A minibinder against Hydra vulgaris programmed cell death protein 5-like

The binder covered a mostly helical surface of programmed cell death protein 5-like from Hydra vulgaris, where charged and polar side chains lay beside an exposed hydrophobic patch. Nothing was tested at the bench, and all structures and binding effects here are a model's predictions.

Target sequence: MADDPELEAIRAQRLAQMQSQVPNGDQQQQEAMKRELEMKNAMLTQLLDQGARARLNSIALVKPEKAKMVENMIIQMARTGQISGKLNEQSLVNILERINQQMTKESKVVINRRRYSIDSDND

Starting binder, 93 residues: SNEMVRLAKAAARLAKERAKSPPSPLAVLKDIAEYIRILLKMFGGGDKKSSKKTLRTITRIFADYFKGEVKQMINNLKNDDELFDDFYDYLMN

In silico complex, binder last:
């Protein structure tokens, strides 16, 4: 009879979720944040292929500050026309390298739609 | 152990049921991570190496219950050494 271990795991997880969902009454600000998040997610879905999205979300779980930097950089690149198509996972890795080194200069970002051909043509 | 695997499968099944109407893929991943944290604290060894081995097993079991983008997210945490170390630190802190 092993019913209790499963039930205990379920109950512990549910209690943790219930405690984290206690409402605070900031409904108007929560709606604005939700709408902003939905817009950002919609933009990122258009700017990233599935592999890039999956990697970014994995990073967002464990290092949310780094993920925010990457997201903001991608959105800025889209605003300035530096993205033509969807970024793949390798392009995301290149952006992460850029963030690790510095954010203040005009480093090249490899943005292409090529089918895994190695290509040094950026600008 | 057999008990760890059985409970991890049960938890993964519950996580999958909760993912049927997700607000976002990241929200699903956060929910999965909380199930994994519970299991890791129950079955993790006394040392980091043993706990990381347990974590890799639990995470592999969870990946089998998902498809598409969610499965890719879980596999990234399992297979990428840097992300895996970050994932372990995230769960233990």

Every change was made to the binder and judged against the parent sequence, meaning the best design up to that point.

Trial 1 made M73->W and N76->L in helix 4. M73 had packed against target A54 and N57, with a backbone hydrogen bond to S58, while N76 had only grazed that region. Predicted binding was much weaker, and the parent stayed. No reliable binding pose emerged; tryptophan may have been too bulky, though either change could have been responsible.

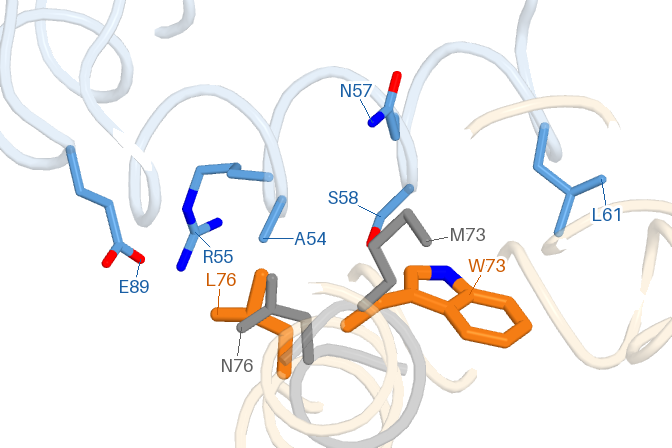
M73->W and N76->L near target A54, N57 and S58, with old side chains gray, new ones orange and target residues blue. These views use one predicted model apiece and draw its polar contacts as dashes; the text goes by what most predictions agree on, which may be fewer bonds.

Trial 2 combined R6->D and F87->Y. R6 had formed a salt bridge with target E6, and F87 had rested on target L61 and V62. Predicted affinity was essentially unchanged, so neither was kept. The binder shifted, D6 made no lasting contact, and Y87 touched only V62. These losses apparently cost little.

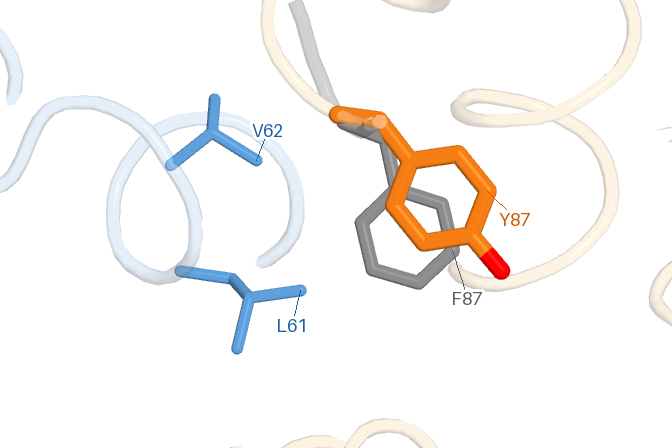
F87->Y beside target L61 and V62, with the old binder overlaid on the new pose.

Trial 3 introduced D31->Q and Y35->T at helix 2 positions that had no steady hold on the target. The calculation favored the pair, which became the parent sequence. Neither new residue engaged the target, and binder L7 and I38 lost their packing on target E6 and Q13, so the contacts did not explain the gain.

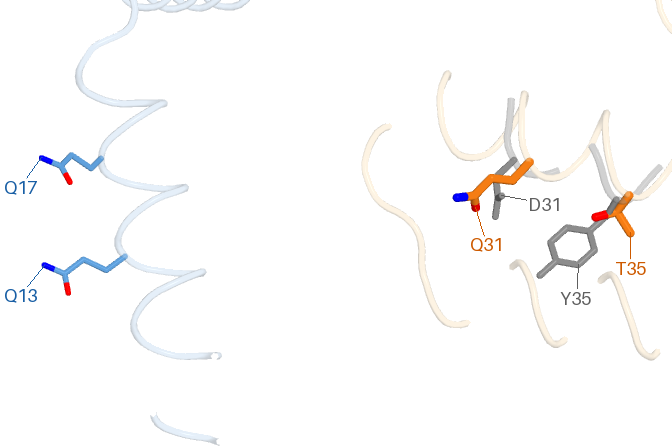
Y35->T and D31->Q with target Q13 and Q17.

Trial 4 tried L29->V and E69->N. L29 had packed on target L61, while E69 had paired with target R53, hydrogen-bonded to N57 and touched Q50 and A54. The predicted effect was negative, and both were dropped. V29 hardly reached L61, and N69 retained only A54. Shorter side chains and the missing charge probably loosened the fit.

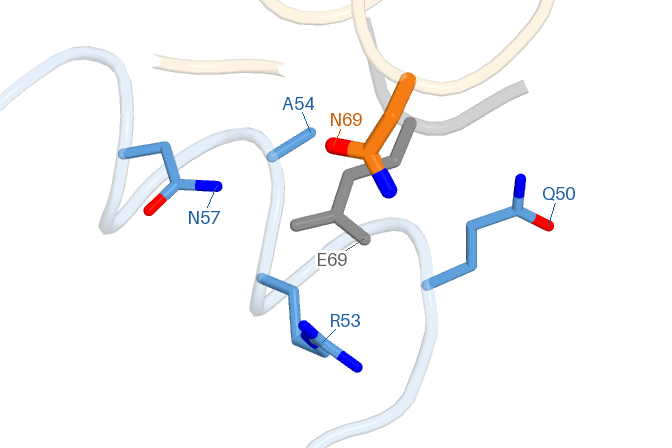
E69->N near target Q50, R53, A54 and N57, with the old binder overlaid on the new pose.

Trial 5 made L29->Y, E69->D, M73->H and L83->V. The old residues had contacted target L61, R53, A54 and I59, respectively, among others. The calculation strongly disfavored this set, and it was discarded. The model found no dependable pose, perhaps because adding two rings and shortening two side chains disturbed too much of one surface.

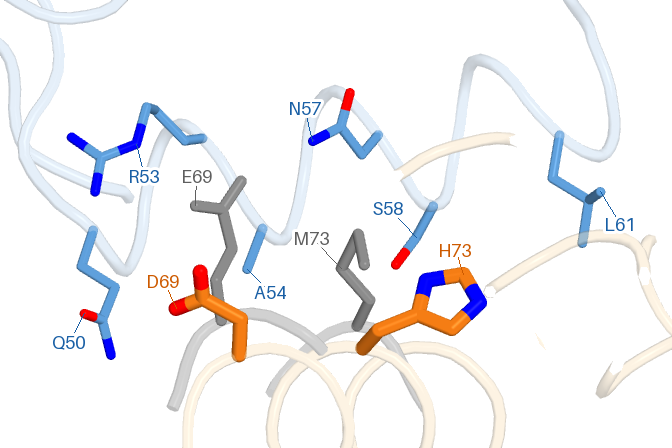
E69->D and M73->H near target R53, A54 and N57, with the variant overlaid on the earlier pose.

Trial 6 brought L14->E, Q31->D, E34->G and M42->K, all replacing residues without a stable target contact. Predicted binding was stronger, and all four were carried forward. E14 formed a salt bridge with target R11, the restored D31 with R14, and K42 with E6. Binder R6 also paired with target D4. Matching the charges of the target's first helix likely helped, and G34 may have made room near target R14 and Q17, but no change was tested alone.

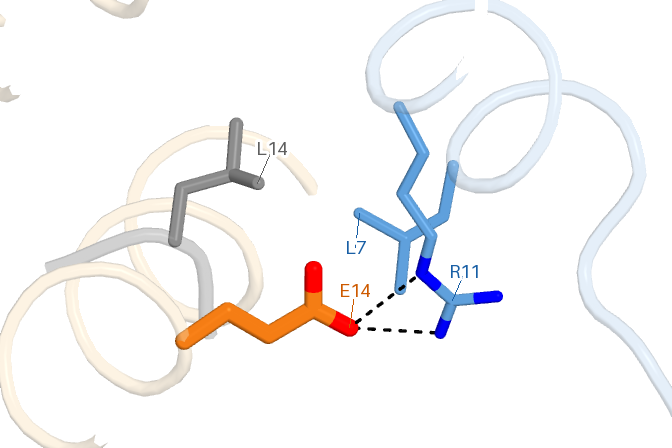
L14->E beside target L7 and R11, with the old binder overlaid on the new pose.

Trial 7 paired E3->K with L77->F. E3 had sat near the like-charged target E6, and L77 had packed on target S58. Predicted binding held level, leaving the parent in place. K3 bridged to E6 and F77 spread across S58, L61 and V62, yet these attractive-looking contacts brought no net benefit.

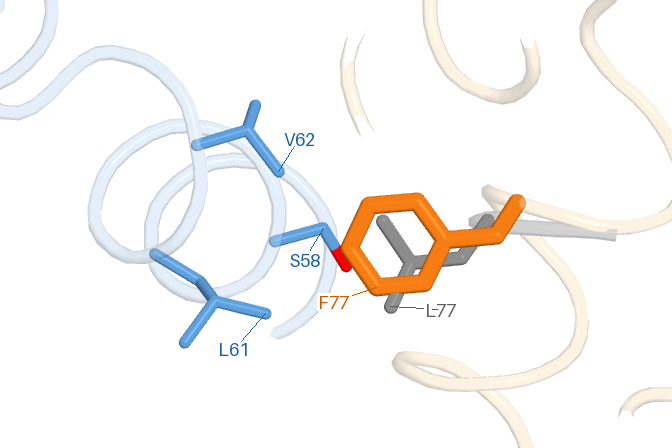
L77->F against target S58, L61 and V62.

Trial 8 made K30->G and Q72->Y. K30 had leaned on target L61, and Q72 had hydrogen-bonded to target Q50. The predicted effect was neutral, and the changes were set aside. G30 only brushed the target, while Y72 packed on Q50, suggesting that neither original interaction was essential.

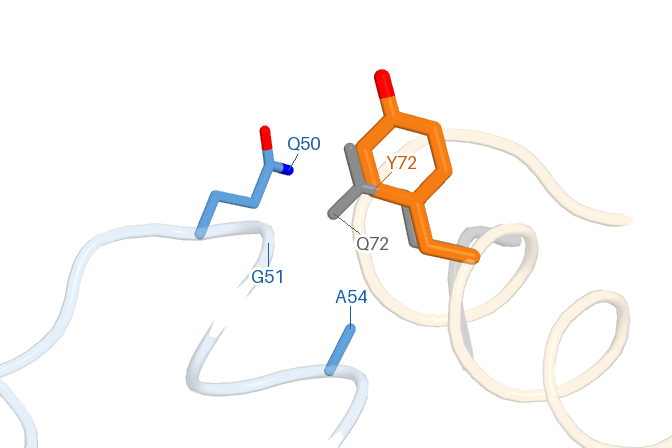
Q72->Y near target Q50, G51 and A54.

Trial 9 introduced A11->V and T35->Y. A11 had just reached target L7, and T35 had skimmed target R14. Predicted affinity was higher, making this the parent sequence. V11 remained peripheral, but the returning Y35 packed on target I10 and R14. An aromatic ring can cover both a hydrophobic side chain and an arginine's stem, which plausibly helped. Tyrosine had made no such contact at the start, so its value probably depended on the changes from trial 6.

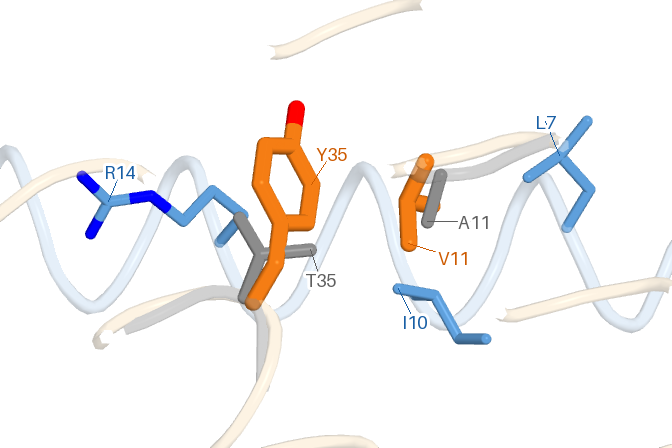
T35->Y and A11->V with target L7, I10 and R14.

Trial 10 tested L26->E and I38->R. L26 had packed on target N57 and A60, and I38 had nestled among target I10, Q13, R14 and Q17. Predicted binding was sharply reduced, and the parent stood. E26 lost A60; R38 hydrogen-bonded to Q17 and touched Q13 but left I10 and R14. Both changes traded hydrophobic packing for charge, and R38 may also have been repelled by target R14.

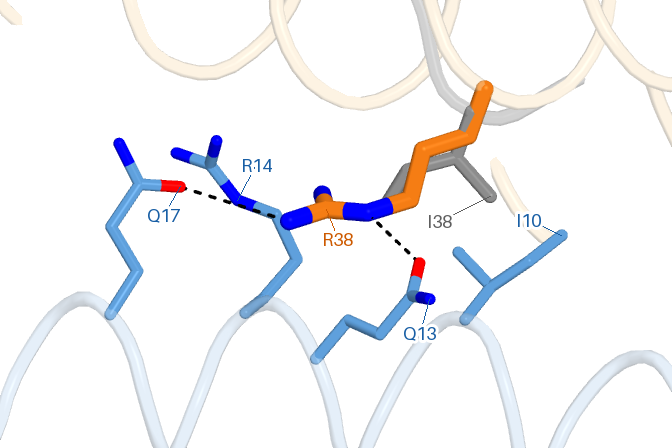
I38->R among target I10, Q13, R14 and Q17.

Trial 11 made D31->E and Y90->F. D31 had been paired with target R14, and Y90 had lain on target L61 and V62. Predicted affinity was lower, so neither was retained. F90 preserved the packing, whereas E31 lost the salt bridge. The longer acid may have fitted less well, although the missing tyrosine hydroxyl could also have mattered.

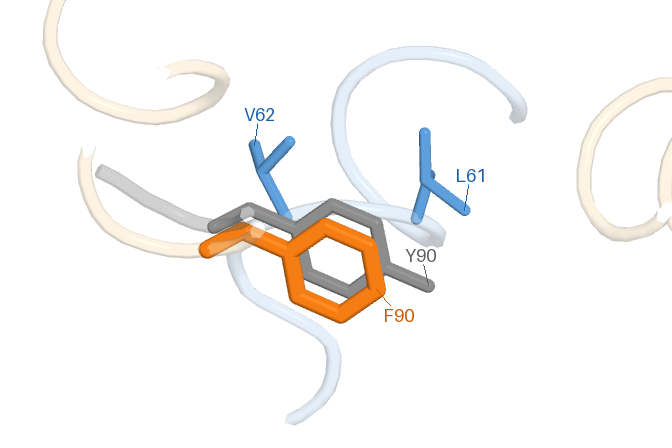
Y90->F against target L61 and V62.

Trial 12 combined I38->Q and M73->F. I38 had contacted target I10, Q13, R14 and Q17, and M73 had sat against target A54, N57 and S58. The predicted effect was strongly negative, and the pair was dropped. Q38 kept only I10 and Q13. F73 moved toward target L61, and binder Q72, N76 and L77 each lost a contact. The ring probably displaced helix 4 while glutamine weakened the packing of helix 2.

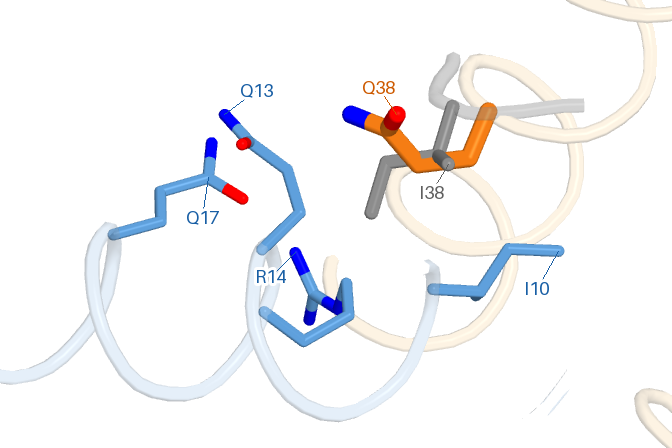
I38->Q among target I10, Q13, R14 and Q17.

Trial 13 joined L77->F with E82->K. L77 had touched target S58, and E82 had been marginally close to target K66. The calculation showed no real preference, and the parent remained. F77 again reached L61 and V62, while K82 made no steady contact. Extra bulk at position 77 seemed tolerated but unrewarded.

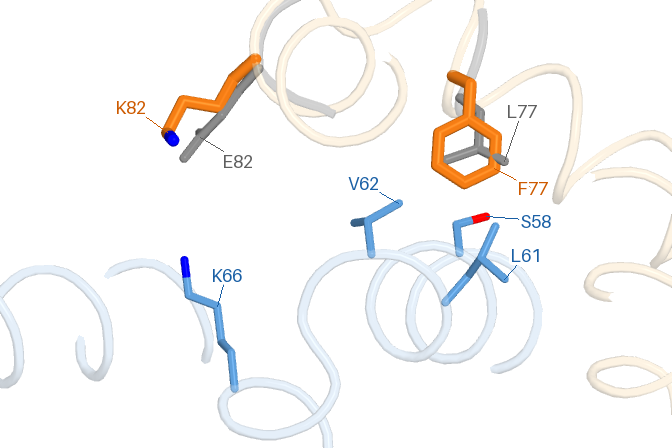
L77->F and E82->K with target S58, L61, V62 and K66.

Trial 14 made L7->D and A10->M in helix 1. Binder L7 had packed on target E6, L7 and I10, and A10 on target L7. Predicted binding was weaker, and both were discarded. M10 kept its contact, but D7 packed only on I10 and placed a negative charge near E6. Repulsion and lost hydrophobic cover were the likely costs.

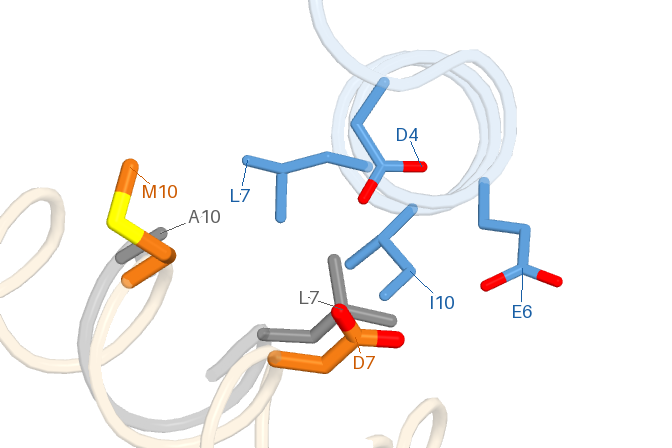
L7->D and A10->M near target D4, E6, L7 and I10.

Trial 15 introduced K53->R, M73->A, D81->P and F84->H. Only M73 had engaged the target, at A54, N57 and S58. Predicted affinity stayed about the same, and the set was not adopted. A73 kept the A54 packing and the backbone hydrogen bond to S58, while the other three stayed off the interface. Position 73 thus seemed to accept a smaller side chain more readily than a ring.

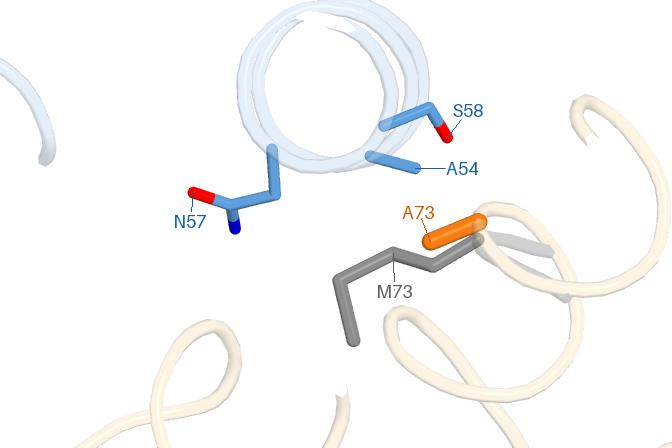
M73->A beside target A54, N57 and S58.

Trial 16 made D31->E, S51->A, M73->A and L77->Y. D31 had bridged to target R14, S51 had no lasting contact, M73 had touched target A54, N57 and S58, and L77 had rested on S58. The calculation disfavored the combination, so the parent stayed. E31 kept the bridge this time, A73 lost N57, and Y77 added a hydrogen bond to the S58 backbone and packing on L61 and V62. Both E31 variants fared worse, but the contacts offered no clear cause here.

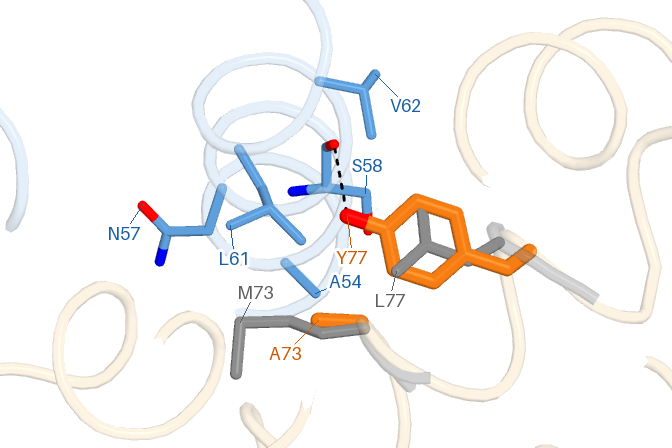
L77->Y and M73->A with target A54, N57, S58, L61 and V62.

Trial 17 combined L7->T, D31->S, Y35->F and D86->T. Binder L7, D31 and Y35 had together held target E6, L7, I10 and R14, while D86 had touched target V62 and K63. Predicted binding was reduced, and none was kept. T86 preserved its contacts, but T7, S31 and F35 all lost theirs, and binder R6, A10 and E14 lost contacts too. Release of the target's first helix was the probable cause.

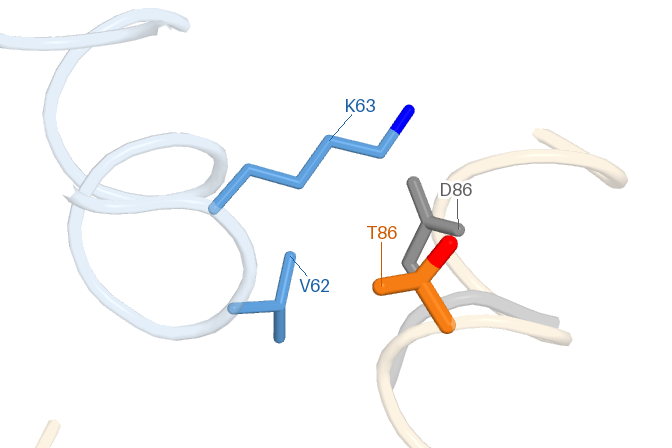
D86->T beside target V62 and K63.

The best design came from trial 9, with much stronger predicted binding than the start and a confidently modelled interface. Because positions 31 and 35 had reverted, its net changes were A11->V, L14->E, E34->G and M42->K.

Final binder: SNEMVRLAKAVAREAKERAKSPPSPLAVLKDIAGYIRILLKKFGGGDKKSSKKTLRTITRIFADYFKGEVKQMINNLKNDDELFDDFYDYLMN

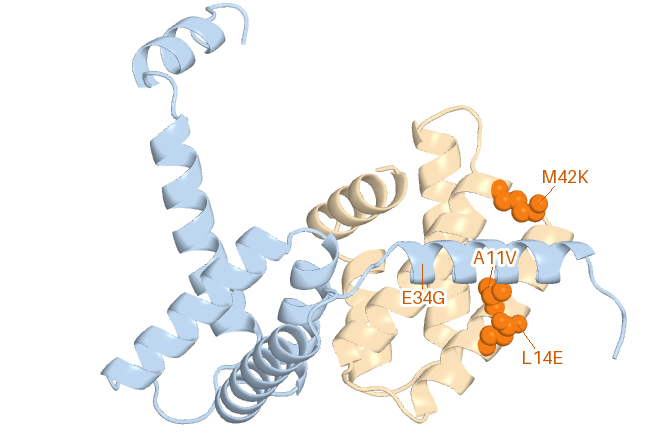
The whole final complex, with the target pale blue, the binder pale orange and side chains differing from the start as orange spheres.

The predictions favored a binder that held two parts of this target, though changes came in groups and individual roles remained inferences. Along the target's first helix, they favored acidic E14 and D31 opposite target R11 and R14, and basic K42 opposite target E6. Binder L7, Y35 and I38 supplied hydrophobic packing around target I10, with a small G34 nearby.

On the second surface, the favored design placed hydrophobic L26, L29, A33, L83, F87 and Y90 over target I59 through V62. Binder E69 and D80 paired with target R53 and R55, and a flexible M73 lay against target A54.

The calculation disfavored variants with rings at binder position 73, polar or charged replacements at 7, 26 or 38, shorter side chains at 29 and 69, or glutamate at 31. Additional contacts from positions 3 and 77 brought no predicted gain.